# Designing a minibinder for methylmalonyl-CoA epimerase

The target is methylmalonyl-CoA epimerase from Calditrichota, or possibly one domain of it. The site spans several β-strands, nearby loops and the C-terminal tail.

Target sequence: MLKKIDHIGIAVENLDDIIRTLQDGFGLLPNFKENIPDQLFRVAVYTLGESVVEYLEPTSPDSGVARFINDGKNRLHHIAFRVDNLSETLKSLKEKGFQLIDEKPKDGASGKKVAFLHPKSFNGILIELCEYPFDDKE

Starting minibinder, 89 residues: RYRLLTVTVRNTSSDVTGLYASVNGYLFGHKRQDSDAETGEVSFEVNVGDAKELIVYLSYDDGSYKKVRVDLSDYEDDDEVVLDASDLQ

This is the structural model for those sequences.
Amino acid sequence: MLKKIDHIGIAVENLDDIIRTLQDGFGLLPNFKENIPDQLFRVAVYTLGESVVEYLEPTSPDSGVARFINDGKNRLHHIAFRVDNLSETLKSLKEKGFQLIDEKPKDGASGKKVAFLHPKSFNGILIELCEYPFDDKE
Amino acid sequence: RYRLLTVTVRNTSSDVTGLYASVNGYLFGHKRQDSDAETGEVSFEVNVGDAKELIVYLSYDDGSYKKVRVDLSDYEDDDEVVLDASDLQ
């Protein structure tokens, strides 16, 4: 089941411009930056209270992120929900007839497992599911 | 409001696959790099802001992991959190 909103993702043409703008306007600096070569983008992560925003810059014109903003405008890319068991959640969705972009978990940022759900089955909204590899209860 | 810390774990065994840290419930970190294997140390930088606690994880190639909680009260910007792999459980 969905546990919480993990983050929202915003696709941008130029990550350095975003970082500069947020620093100049609000004094905000990213908590972490990471290249995700398997998915052809780089990311800057900002935490604000319990909320998290990821800004994604494509590193190749072949990236799904690049195609998402091919009109040159930065925009909301996806919402991500944290789940306890990603493989079981994907299996359940597939059995119910939902379309998946990723039928199996793949490696995401910072050791997470992720999968995107197909917007055709989710009212045109790109949803990411993510599973954290560690239990922090103890 | 800005504290960029270096998190370093020393004396890691060759079966360590990554170093990660949780800051206010959000996970940062990365897989072990080839250069890390040369030194037995793994490290990365994270801006912890005003967080009071850091949970540091080492992942292993058998799918297991170890962790330790670190009190951030006395850390300042540009400080290093230095741990030994044996400090994690």

All structures and outcomes here are computed predictions, untested by experiment. Each round makes substitutions in the incumbent, the best binder so far, and is judged against it.

## The binder's third strand and its neighbours

Q: Is Gly29Ala+Ile55Thr expected to increase the binder's affinity for the target?

A: No; a large decrease is expected. Binder Gly29 grazes target Phe32, Glu34 and Ser110, and binder Ile55 brushes target Asp136. The variant cannot be placed reliably, so its contacts offer no explanation.

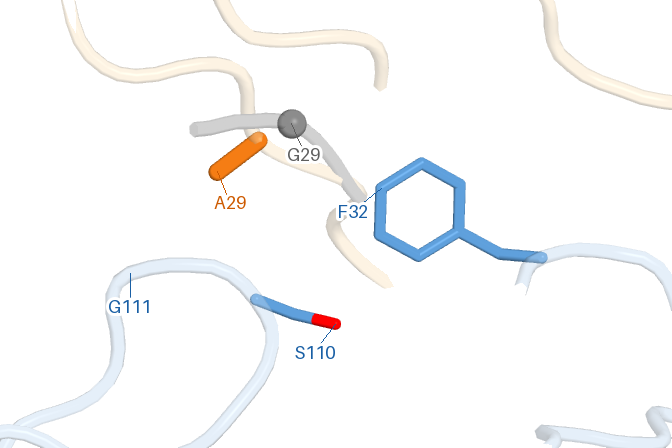
Gly29Ala near target Phe32, Ser110 and Gly111, with the old side chain gray, the new one orange and target residues blue. In every panel, a dashed line is a polar contact in that particular model; only those that persist from model to model count as bonds in the text.

Q: Is the predicted effect of Phe28His+Lys67Glu on affinity enhancing, neutral or detrimental?

A: Strongly detrimental in the model, with no dependable placement. Binder Phe28 originally rests against target Asn31, Phe32 and Val45, while binder Lys67 reaches target Asp135 and Glu138. Histidine may be too polar for the first patch, and glutamate may repel the acidic tail.

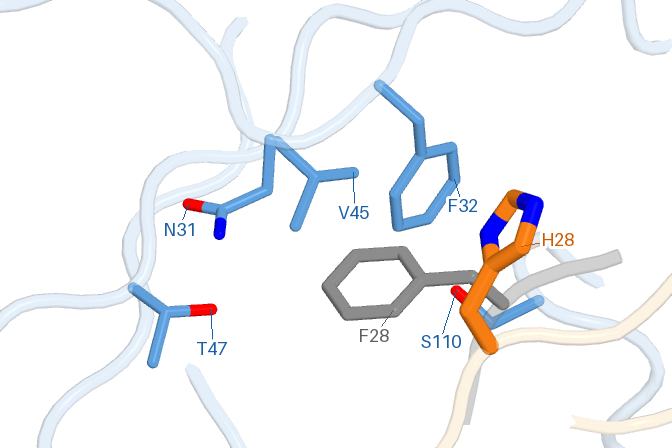
Phe28His beside target Asn31, Phe32 and Val45.

Q: Is it true that Tyr20Arg+Phe28Trp would leave predicted binding unaffected?

A: No, predicted binding drops sharply. Binder Tyr20 lies against target Ser110, Gly111 and Phe134, where arginine may replace a ring poorly. Tryptophan may crowd the space binder Phe28 fills. Without a reliable complex, both ideas remain guesses.

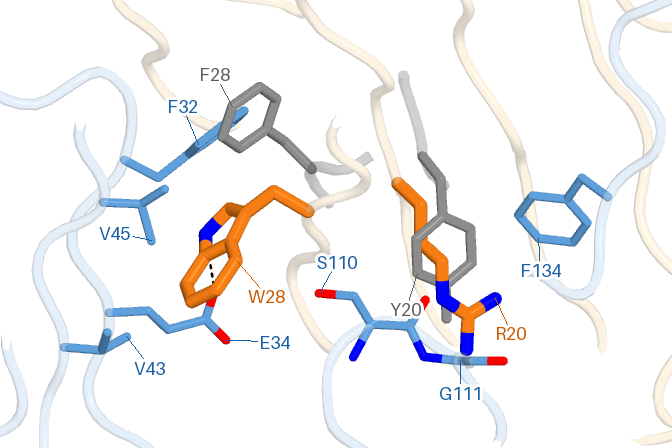
Tyr20Arg+Phe28Trp with target Phe32, Val45, Ser110 and Phe134.

Q: What's the computed binding verdict on Tyr2Gln+Leu27Ala?

A: Unfavorable: weaker predicted binding. Binder position 2 still meets target Leu29. Binder Leu27 covers target Tyr132, Pro133 and Phe134, but alanine loses the proline, suggesting that it underfills this patch. Hydrogen bonds to target Arg82 and Asp135 also disappear.

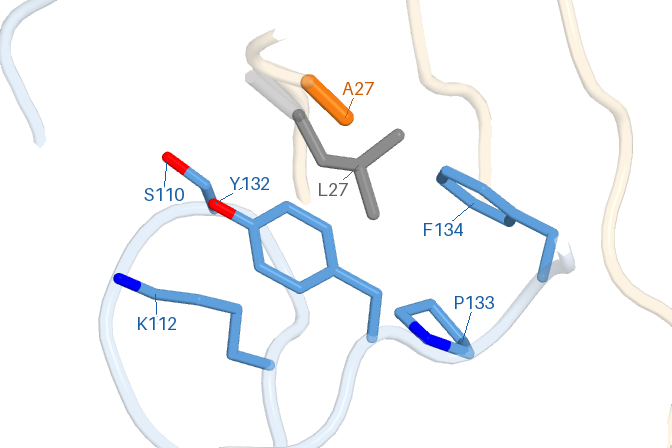
Leu27Ala beside target Tyr132, Pro133 and Phe134.

## Around the target's Asn31 and Phe32

Q: True or false: compared with the incumbent, Phe44Met+Val46Leu changes modelled binding very little.

A: False; modelled binding improves, and this variant becomes the incumbent. Binder Met44 keeps the old ring's contact with target Phe32. Binder Val46 only skims target Asn31, whereas the longer leucine settles against both Asn31 and Phe32. Closer packing may help, but neither substitution is tested alone.

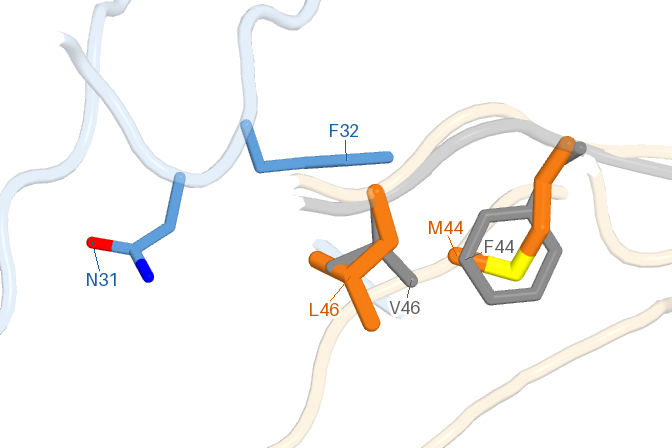
Phe44Met+Val46Leu beside target Asn31 and Phe32.

Q: How should Phe28Ile+Asn47Leu rank against the incumbent in predicted binding?

A: It is predicted to rank far below. Binder Ile28 makes only glancing contacts and misses target Val45, which the ring covers. Binder Leu47 reaches target Leu29 but loses asparagine's hydrogen bond to the target's Pro30 backbone and the backbone pairing with target Asn31. Either change could loosen this edge.

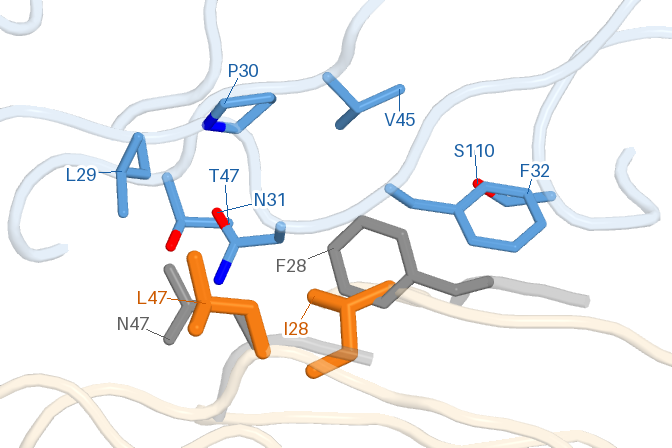
Phe28Ile+Asn47Leu with target Leu29, Pro30, Asn31, Phe32 and Val45.

## The target's sheet and Ser110 loop

Q: Is Tyr26Lys+Tyr65Met expected to increase affinity?

A: No; a decrease is expected. Binder Tyr26 contacts target Asp6, Val45 and Val52 and hydrogen-bonds to Glu54 and Lys112. The binder shifts, with the new lysine reaching target Thr47 and Glu50 and lying near target Lys4, which may repel it. Binder Met65 still meets target Phe134 but loses tyrosine's bond to the Asp135 backbone.

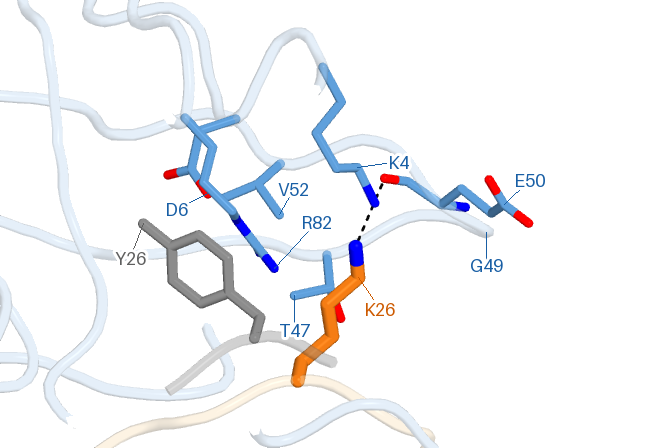
Tyr26Lys among target Lys4, Thr47, Glu50 and Val52.

Q: Classify the predicted effect of Gly29Val+Ile55Ser on affinity: enhancing, neutral or detrimental?

A: Highly detrimental, by prediction. The incumbent's Gly29 backbone hydrogen-bonds to target Ser110; valine presses against that residue instead, and binder Tyr20 loses hold of the loop. Binder position 55 still just grazes target Asp136. There may be little room for a side chain at 29, though both rounds there also make 55 polar, which could disturb the binder's fold.

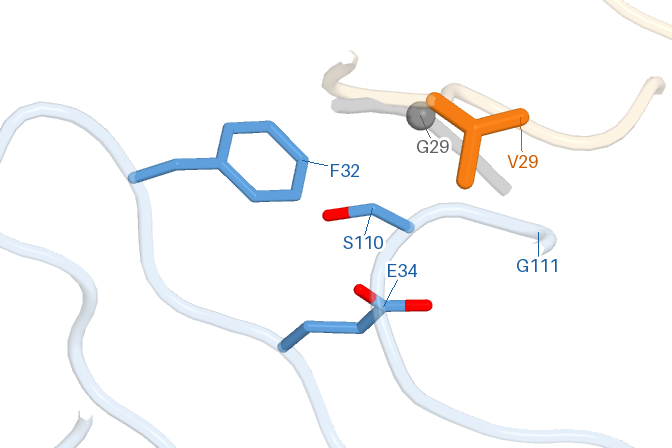
Gly29Val near target Phe32, Glu34 and Ser110.

Q: Is it true that Gly25Asn+Asn47Gly would leave computed binding unaffected?

A: Yes, computed binding is essentially unaffected, and the incumbent stays. Binder Asn25 keeps the backbone hydrogen bond to target Arg82 and adds a side-chain bond. Binder Gly47 loses target Pro30 but preserves backbone bonding to Asn31. The side chain at 47 may be dispensable, or gains and losses may cancel. Binder Tyr26 also loses its bond to target Glu54, at no net cost.

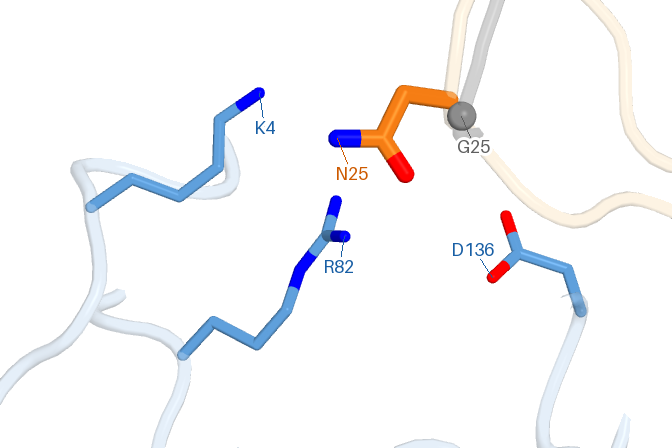
Gly25Asn near target Lys4, Arg82 and Asp136.

## The target's tail and the central patch

Q: What's the modelled binding verdict on Leu27Ile+Arg69Glu?

A: Unfavorable: much weaker modelled binding. Binder Ile27 keeps leucine's packing partners but loses the backbone bond to target Lys112. Binder Arg69 bonds to the target's Asp136 backbone and forms a salt bridge with Glu138, whereas glutamate makes no lasting contact. Repulsion from the acidic tail plausibly contributes.

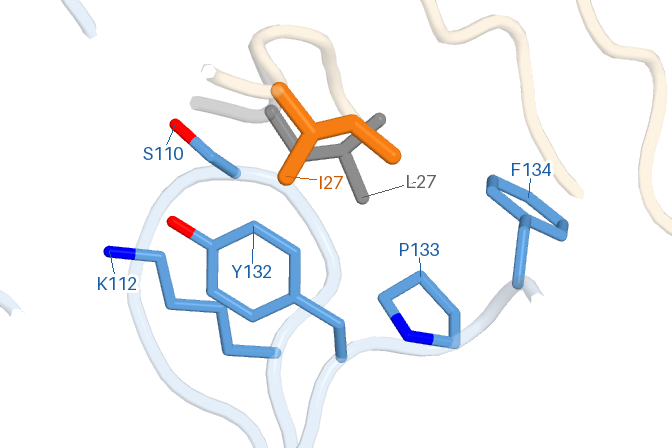
Leu27Ile with target Lys112, Tyr132, Pro133 and Phe134.

Q: True or false: Tyr57Trp+Tyr65Phe changes predicted binding very little.

A: False; predicted binding deteriorates greatly. Both new rings still meet target Phe134, but binder Phe65 lacks the hydroxyl that bonds to the target's Asp135 backbone. Binder Ser59 and Lys67 also lose tail contacts, perhaps because the bulkier tryptophan displaces the tail.

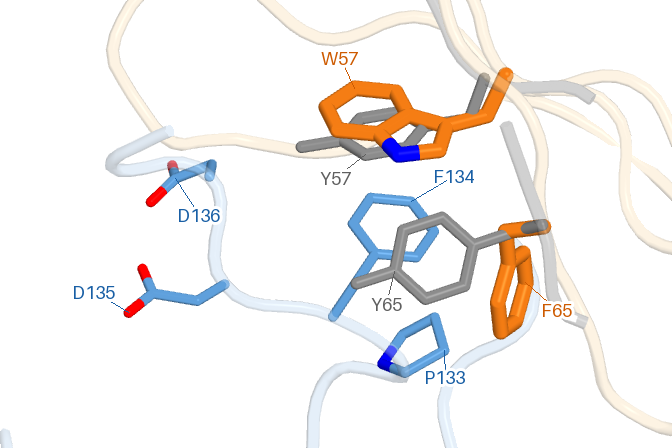
Tyr57Trp+Tyr65Phe beside target Pro133, Phe134 and Asp135.

Q: How should Tyr20Phe+Phe28Glu rank against the incumbent in computed binding?

A: Far below it, in the computation. Binder Phe20 loses target Gly111, and binder Glu28 retains only target Phe32, consistent with a charge suiting this largely nonpolar patch poorly. The salt bridge from binder Lys31 to target Asp107 also breaks.

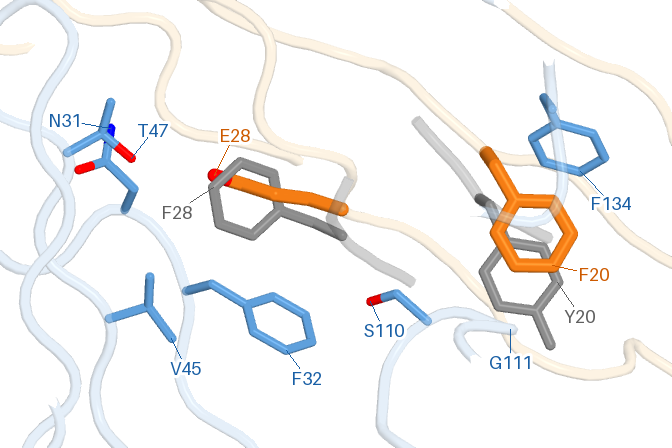
Tyr20Phe+Phe28Glu with target Phe32, Val45, Gly111 and Phe134.

Q: Is Tyr20Phe+Leu27Phe expected to increase affinity?

A: No; a steep decrease is expected. Binder Phe20 loses target Ser110 this time. Binder Phe27 reaches target Asp136 but gives up Pro133 and the backbone bond to Lys112. Neighbouring binder Tyr26 changes partners, suggesting that the larger ring pushes the strand out of place.

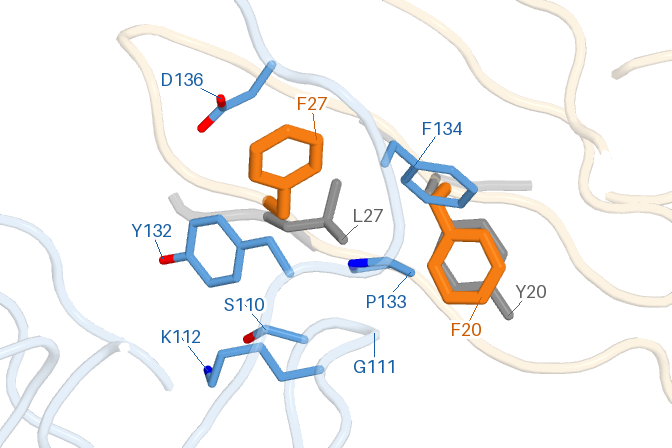
Tyr20Phe+Leu27Phe with target Ser110, Lys112, Pro133 and Phe134.

Q: Classify the modelled effect of Leu27Met+Phe28Tyr on affinity: enhancing, neutral or detrimental?

A: Detrimental, as modelled. Binder Met27 loses target Pro133 and the backbone bond to Lys112. Binder Tyr28 keeps the ring's contacts and adds a hydrogen bond to target Thr47, while binder Gly29 loses its bond to target Ser110. The new bond apparently cannot offset these losses.

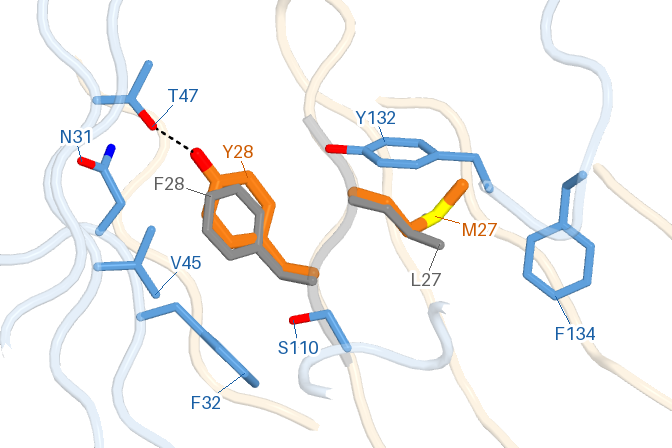
Leu27Met+Phe28Tyr with target Phe32, Thr47, Tyr132 and Phe134.

Q: Is it true that Gly25Glu+Tyr26Phe would leave predicted binding unaffected?

A: No, predicted binding drops. Binder Glu25 forms no salt bridge with target Arg82 and loses glycine's backbone bond to it. Binder Phe26, lacking a hydroxyl, gives up the bonds to target Glu54 and Lys112 and moves toward Thr47 and Glu50. Either substitution may unseat the strand.

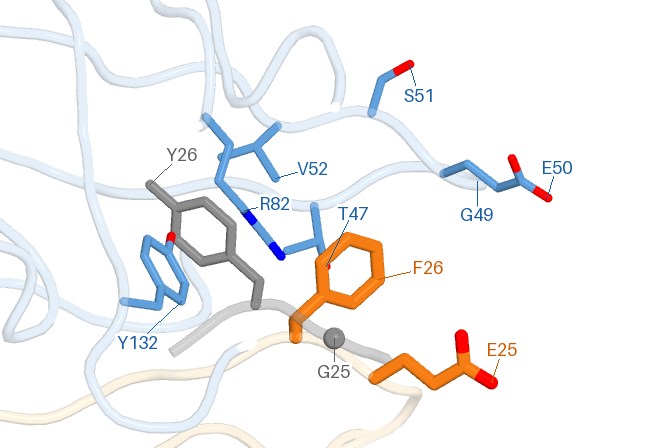
Gly25Glu+Tyr26Phe near target Thr47, Glu50, Val52 and Arg82.

## The binder's N-terminal region and fourth strand

Q: What's the predicted binding verdict on Tyr2Ile+Leu46Ile?

A: Indifferent: no real change is predicted, so the incumbent stays. Binder Ile2 meets target Leu29 as tyrosine does. Binder Ile46 loses target Phe32 and only brushes Asn31, a caution against crediting leucine's packing alone for the earlier gain.

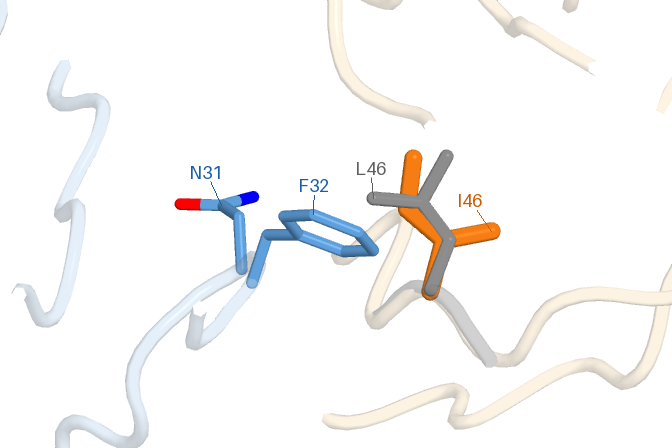
Leu46Ile beside target Asn31 and Phe32.

Q: True or false: compared with the incumbent, Leu4Asn+Val42Asp changes computed binding very little.

A: False; computed binding improves, and this variant becomes the incumbent. Both positions turn from nonpolar to polar, but neither touches the target consistently before or after, so the contacts do not explain the gain.

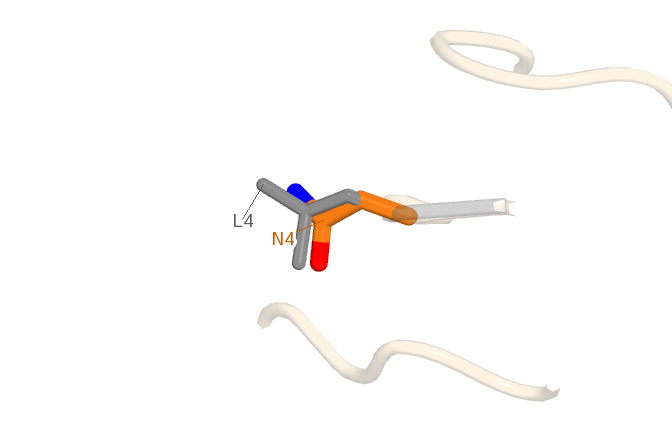
Leu4Asn, with no target residue close enough to be drawn.

## The whole interface

The best design carries Leu4Asn+Val42Asp+Phe44Met+Val46Leu and ranks far above the start in predicted binding, with a confidently modelled interface.

Final sequence: RYRNLTVTVRNTSSDVTGLYASVNGYLFGHKRQDSDAETGEDSMELNVGDAKELIVYLSYDDGSYKKVRVDLSDYEDDDEVVLDASDLQ

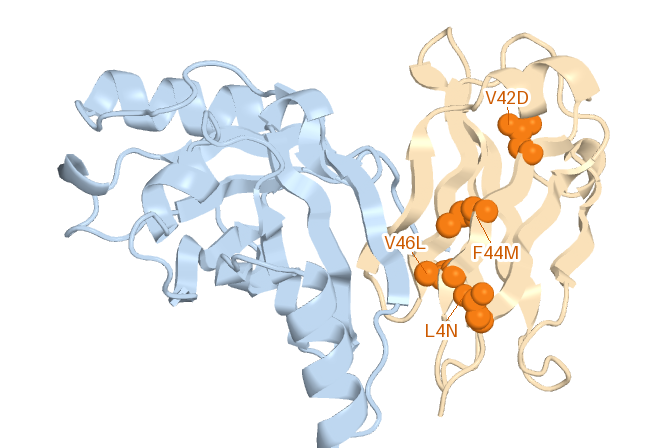
The final complex, with the target pale blue, the binder pale orange and side chains that differ from the start as orange spheres.

Because substitutions come in pairs, preferences at single positions are inferences. At the centre, the predictions favor keeping the binder's third strand: Tyr26 on target Val45 and Val52, Leu27 on target Tyr132 through Phe134, Phe28 on target Asn31, Phe32 and Val45, and a compact Gly29 beside target Ser110.

For the target's tail, they favor binder tyrosines at 20, 57 and 65 around target Phe134, with positively charged binder Lys67 and Arg69 along the acidic end. Near target Asn31 and Phe32, they favor nonpolar binder Met44 with Leu46, plus backbone pairing at position 47. Binder Asn4 with Asp42 is also favored, for unclear reasons, and binder position 2 appears to tolerate isoleucine.

The predictions disfavor binder variants that reshape positions 26 to 28, enlarge Gly29 while making Ile55 polar, replace the tyrosines around target Phe134, or face the acidic tail with glutamate.